# A nanobody against an MmcQ/YjbR family protein

The target is an MmcQ/YjbR family DNA-binding protein, or possibly one domain of it: MADWYDVARIAAALPETDEQTPRTWRVRKKRIAWERPLRKADLAALGADAPTGDILGVRVSDEGVKLALVADDPAVYFTTPHFDGYPIVLIRLAAIEPDELEELVTEAWLTQAPATLVEKFLADVQ

The starting binder is a nanobody: QVQLVESGGGLVQPGGSLRLSCAASGFIFSVYHMYWVRQAPGKGPEWLSHMYPVETLIKYTDSVKGRFTISRDNAKNTLYLQMNSLKPDDTAVYYCVASRVLNPDLLYWGQGTQVTVSS

Co-folded model of the target and the binder:
Amino acid sequence: MADWYDVARIAAALPETDEQTPRTWRVRKKRIAWERPLRKADLAALGADAPTGDILGVRVSDEGVKLALVADDPAVYFTTPHFDGYPIVLIRLAAIEPDELEELVTEAWLTQAPATLVEKFLADVQ
Amino acid sequence: QVQLVESGGGLVQPGGSLRLSCAASGFIFSVYHMYWVRQAPGKGPEWLSHMYPVETLIKYTDSVKGRFTISRDNAKNTLYLQMNSLKPDDTAVYYCVASRVLNPDLLYWGQGTQVTVSS
Repeated sequence: MADWYDVARIAAALPETDEQTPRTWRVRKKRIAWERPLRKADLAALGADAPTGDILGVRVSDEGVKLALVADDPAVYFTTPHFDGYPIVLIRLAAIEPDELEELVTEAWLTQAPATLVEKFLADVQ
Repeated sequence: QVQLVESGGGLVQPGGSLRLSCAASGFIFSVYHMYWVRQAPGKGPEWLSHMYPVETLIKYTDSVKGRFTISRDNAKNTLYLQMNSLKPDDTAVYYCVASRVLNPDLLYWGQGTQVTVSS
């Protein structure tokens, strides 16, 4: 089970990633993960199925990845009509395992960070 | 839980071809370092190929360059090693190996698949 401490810890390990706005993480000003509570329109669209608790928005590589995550593990991943067509998935933070959260946030960083920064960071393996 | 299962090994004649598969589950496949490693009897592990996260870079050891090709199918969460122009020296157990971006020294190994190249 993950919490906001886990999000911050993972983000702190990623180069040039900061939390200038509380619970919003950016790599060089590109948003990768953020606290995204449900809004009135989201609650109306989701109805009785609307999740409660802390919700994290995370950038993914494309909408196909989002839809696959939602289909494979709807206890953890969901979306709303607001995000239709956008490569963003919503996460029930208390339901995701920390290792899986790390994978998601790392993918968001890899997708949004400049290619030269990504290459430099990954080249340190070995 | 990271799980890696290799398949596609077997007996093949010199000059032949073989495609190995590594079925991955329990993790977001595209964001791991993925490797093919082989170990021949009585020898240490030989790291053959490295596919970096999101395919930012692919590297091969000199002994397999031009003969082996690493690839993946994200829809099937499967890594492949296409092996062409096989030689008796390629006889080994072949392993799929993965590591995380943020803890790359921790390695996850499959069980391996035997490749035997013999006349």

The site is mostly helical. It combines an acidic stretch (target D99, E102, E103 and E107) with a hydrophobic surface running from A13 and L14 past L110 to F121, L122 and V125 near the C-terminus. The nanobody's CDR1 lies against the acidic stretch, CDR2 touches L110 and L122, and CDR3 spans both surfaces.

Every structure and outcome here comes from prediction, with no binding measured. Each candidate is compared with the best design so far, called the reference. Numbering is sequential along each chain, without an antibody scheme.

## CDR3 and its neighbouring loops

The first candidate, S99R, replaces a CDR3 serine that has no steady contact with the target. Predicted binding is weaker. No reliable pose emerges, so contacts cannot explain the loss.

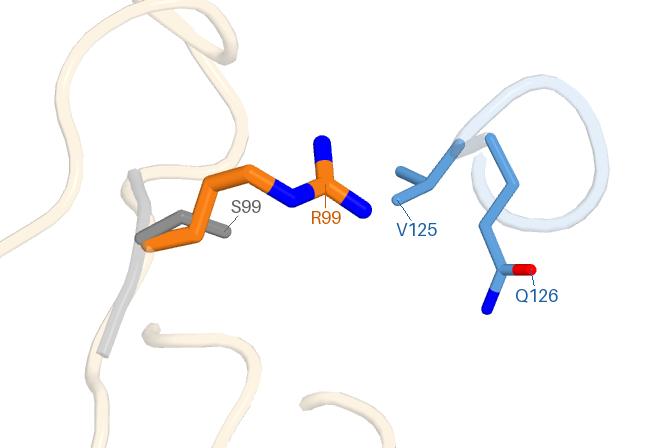
Binder S99R overlaid on the reference pose near target V125 and Q126, with the old side chain gray, the new one orange and target residues blue. Throughout, dashed lines are the polar contacts of just the one model drawn; the description keeps to bonds found in a majority of the models.

H33F/V54T changes a CDR1 histidine resting on target V125 and a CDR2 valine resting on target L110. The pair is predicted to be damaging, and the binder's placement becomes uncertain. Threonine puts a hydroxyl against a hydrophobic residue, but either replacement could be responsible.

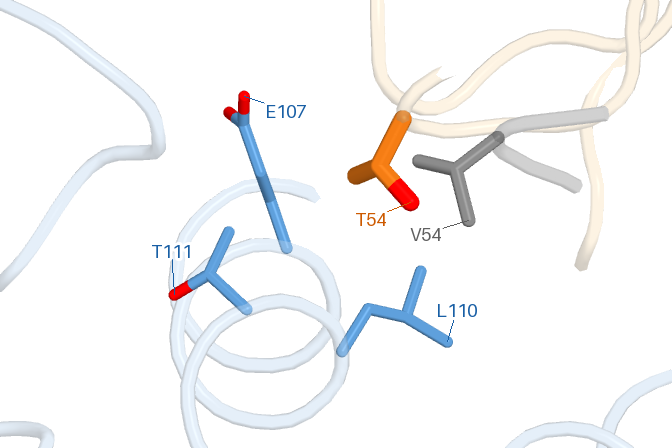
Binder V54T with target E107, L110 and T111.

S99R/N103R places arginines at two CDR3 positions that lack steady contacts. This candidate ranks worse, without a trustworthy pose. The second arginine does not rescue the first, despite the acidic surface nearby.

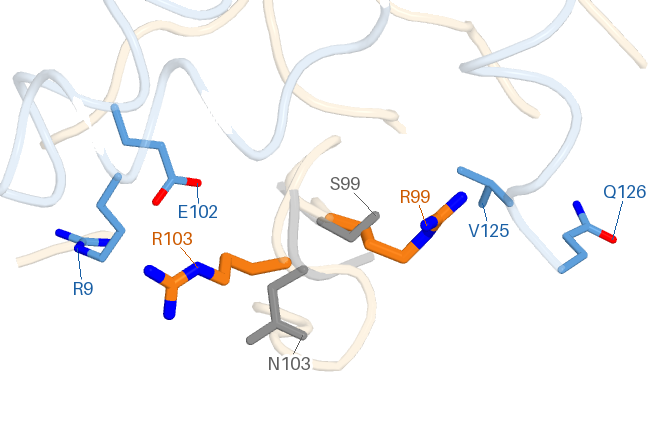
Binder S99R/N103R overlaid on the reference pose, with target R9, E102, V125 and Q126.

L107Y enlarges a CDR3 leucine that also makes no lasting contact with the target. The result is a large predicted loss, with no dependable pose. The leucine may support the loop's own shape, an effect that interface contacts would miss.

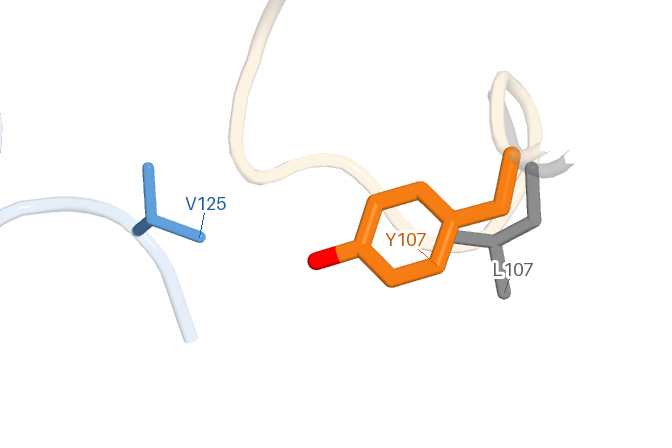
Binder L107Y overlaid on the reference pose, with target V125.

Binder L102 nestles among target A13, L14, E102 and F121, and L102R gives it a long, charged side chain. Predicted binding is much weaker, and the model cannot place the binder confidently. Although target E102 offers an opposite charge, this mostly hydrophobic pocket probably suits leucine better.

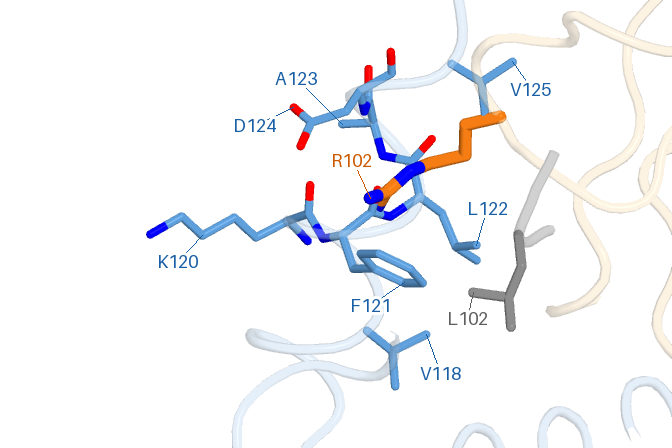
Binder L102R overlaid on the reference pose, with target V118 and K120 through V125.

H33F/S99R combines replacements of the histidine on target V125 and the noncontacting serine. It ranks worse, again with an uncertain pose. Phenylalanine at binder position 33 is evidently not enough to make the arginine favorable.

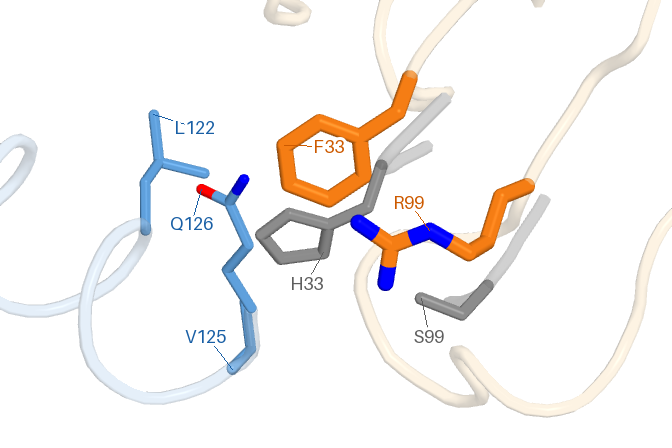
Binder H33F/S99R with target L122, V125 and Q126.

T56S/L107Q trims a CDR2 threonine that only grazes target V118 and L122, and makes the noncontacting CDR3 leucine polar. The combination is predicted to be severely damaging and yields no reliable pose. A structural role for binder L107 would fit, though T56S may contribute.

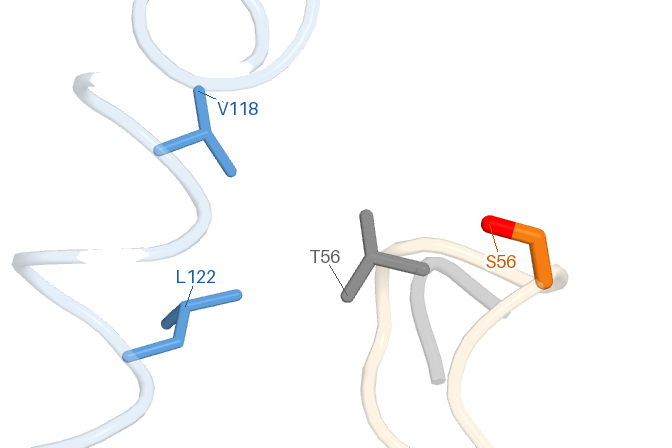
Binder T56S overlaid on the reference pose, with target V118 and L122.

## The acidic stretch and the pocket beside it

Y32R/H33N replaces a tyrosine that packs against and hydrogen-bonds to target E103, along with the histidine on target V125. The pair is predicted to be tolerated, ranking about level, and the starting design remains the reference.

Binder R32 forms a salt bridge with target E103, while N33 has no steady contact. Binder I28 gives up target E103 and picks up L69 and E100, binder S30 meets target V65, and binder P53 leaves target L122. These gains and losses may roughly cancel.

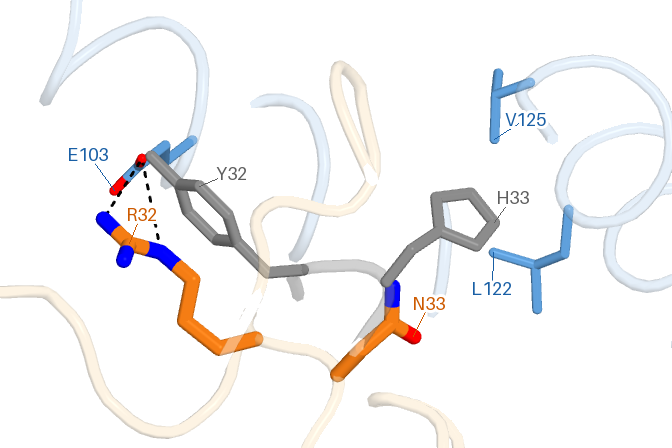
Binder Y32R/H33N with target E103, L122 and V125.

L102D puts a short acidic residue where the leucine contacts target A13, L14, E102 and F121. It ranks far worse, with no credible pose. Aspartate would lose hydrophobic packing and could repel target E102. With both charges faring badly, the pocket appears to want a nonpolar occupant.

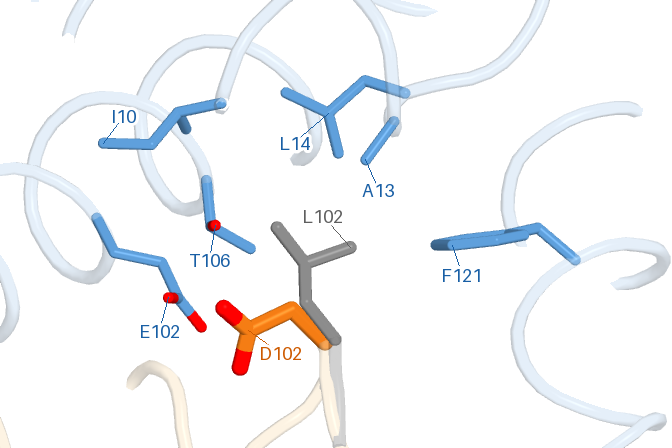
Binder L102D overlaid on the reference pose, with target I10, A13, L14, E102, T106 and F121.

## The C-terminal helix and the CDR3 anchors

H33F/Y52D changes the histidine on target V125 and a CDR2 tyrosine on target L122. This brings a large predicted gain and becomes the reference.

Binder F33 now packs against target L122, V125 and Q126, while D52 keeps the contact with L122. Nearby, binder H50 hydrogen-bonds to target Q126, binder V54 meets target V118, and binder L57 meets target A123. Shrinking position 52 may let the helix settle against the phenylalanine's nonpolar ring, though this comparison cannot divide the credit.

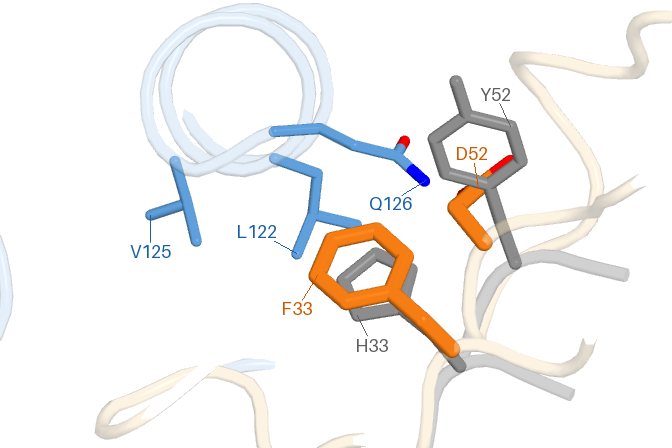
Binder H33F/Y52D with target L122, V125 and Q126.

R100G/P104I alters two CDR3 residues. The arginine forms salt bridges with target E102 and E103, and both packs against target D99 and hydrogen-bonds to its backbone. The proline touches target V125. Predicted binding is weaker.

Binder I104 still touches V125, but G100 holds nothing steadily. Binder F33 loses target V125, H50 loses its bond to target Q126, and I28 trades target L104 for E100. Binder S30 and A75 gain packing on target E107 and G64, respectively. Removing the charge pairing is a plausible cause of the loss, although replacing proline could also loosen the loop.

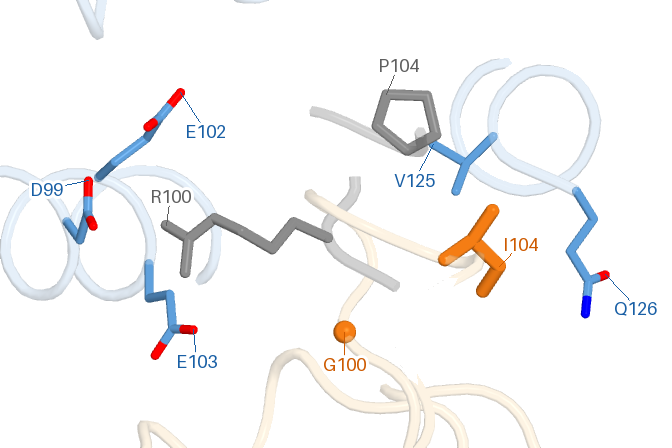
Binder R100G/P104I with target D99, E102, E103, V125 and Q126.

I28D/L102R puts charges at two hydrophobic positions. Binder I28 packs on target E103 and L104, with a backbone hydrogen bond to E103, and L102 fills the pocket by target F121. The candidate ranks much worse and has no dependable pose. Aspartate near E103 could be repelled, but L102R was already strongly unfavorable alone in the starting design.

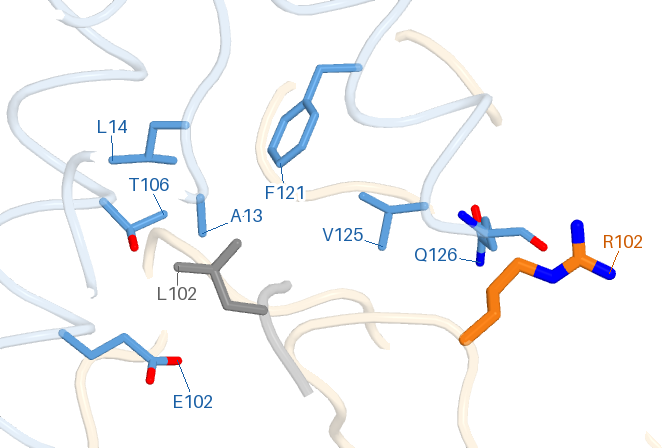
Binder L102R overlaid on the reference pose, with target A13, L14, E102, T106, F121, V125 and Q126.

## Around the rim

S30H/V54F enlarges a serine that hydrogen-bonds to target E107 in the reference, and the valine against target V118. A large predicted loss follows, with the pose left uncertain. Either ring might crowd the interface, and the two effects cannot be separated.

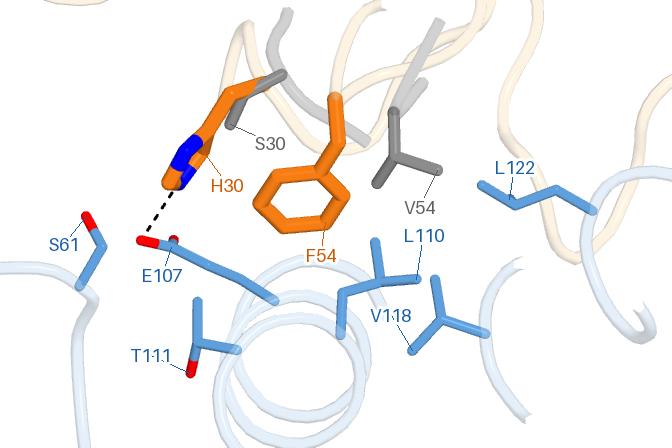
Binder S30H/V54F with target S61, E107, L110, T111, V118 and L122.

S99R returns, now alongside F33 and D52, replacing a serine that still has no steady contact. It is predicted to be strongly advantageous, and the reference now carries H33F/Y52D/S99R.

Binder R99 hydrogen-bonds to the backbone of target V125 and packs against Q126, while binder P104 loses its contact with V125. This candidate differs from the unfavorable H33F/S99R only by Y52D, so position 52 matters in this combination. The aspartate may make room for the helix end to sit within the arginine's reach, or help offset its charge.

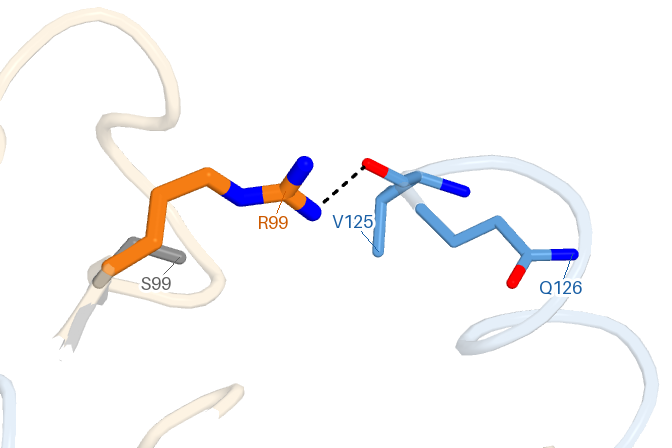
Binder S99R with target V125 and Q126.

P53R replaces the CDR2 proline lying on target L122. Predicted binding is far weaker, and no reliable pose is found. Arginine probably suits this hydrophobic surface poorly, and the loop may miss proline's rigidity.

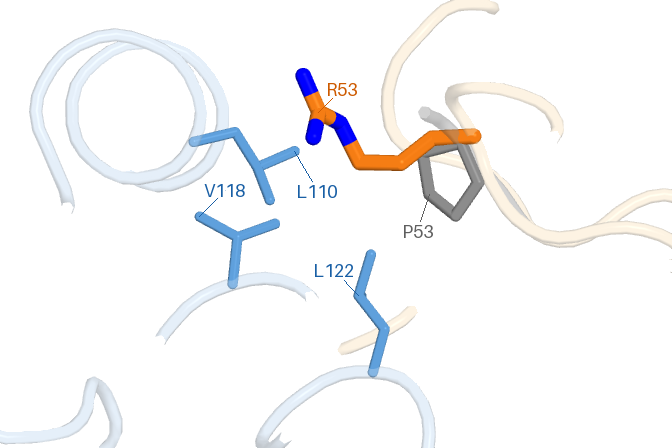
Binder P53R overlaid on the reference pose, with target L110, V118 and L122.

N103K adds a positive charge at a CDR3 asparagine that only brushes target E102. It ranks worse, so the reference stands.

The lysine forms salt bridges with target D99 and E102 but also approaches the positively charged target R9. Binder V31 gains target T106, while binder L102 loses target F121. Repulsion and poorer pocket packing may outweigh the new salt bridges.

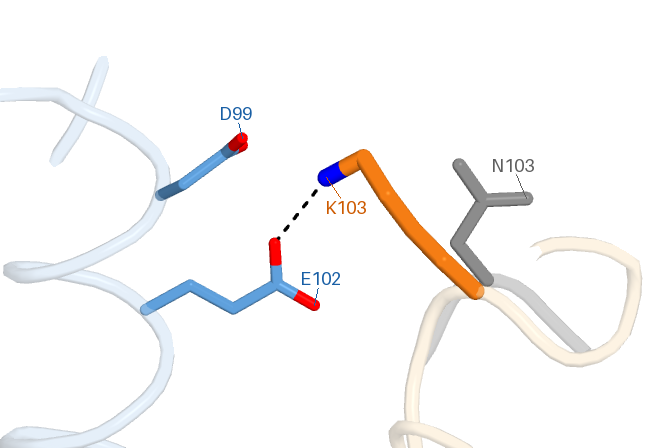
Binder N103K with target D99 and E102.

## What the target wants

The best design overall carries H33F/Y52D/S99R. It ranks far better than the start and has a confidently predicted interface: QVQLVESGGGLVQPGGSLRLSCAASGFIFSVYFMYWVRQAPGKGPEWLSHMDPVETLIKYTDSVKGRFTISRDNAKNTLYLQMNSLKPDDTAVYYCVARRVLNPDLLYWGQGTQVTVSS

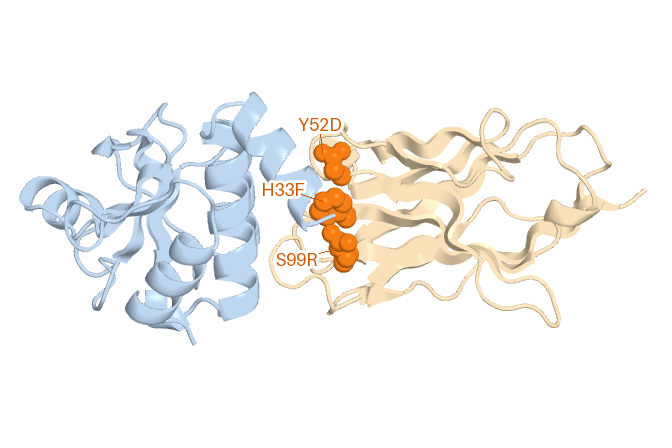
The final complex, with the target pale blue, the binder pale orange and the side chains that differ from the start as orange spheres.

At the target's C-terminal helix, the predictions favor binder F33, D52 and R99 together: an aromatic ring across target L122, V125 and Q126, a short acidic residue beside it, and an arginine reaching the V125 backbone. Binder H50 adds a hydrogen bond to Q126, while P53, V54, L57 and V101 supply nonpolar packing.

At the acidic stretch, they favor keeping binder R100 for its salt bridges, with S30 and Y32 providing hydrogen bonds and I28 and V31 packing alongside. Binder L102 should stay hydrophobic in the pocket by target A13, L14 and F121.

The predictions argue against charge at binder position 102, arginine at 53, a basic residue at 103, enlarging 30 and 54 together, and disturbing L107. Arginine at 99 is favored only in the company of F33 and D52, so a replacement that fares poorly can be worth another try once its neighbours change.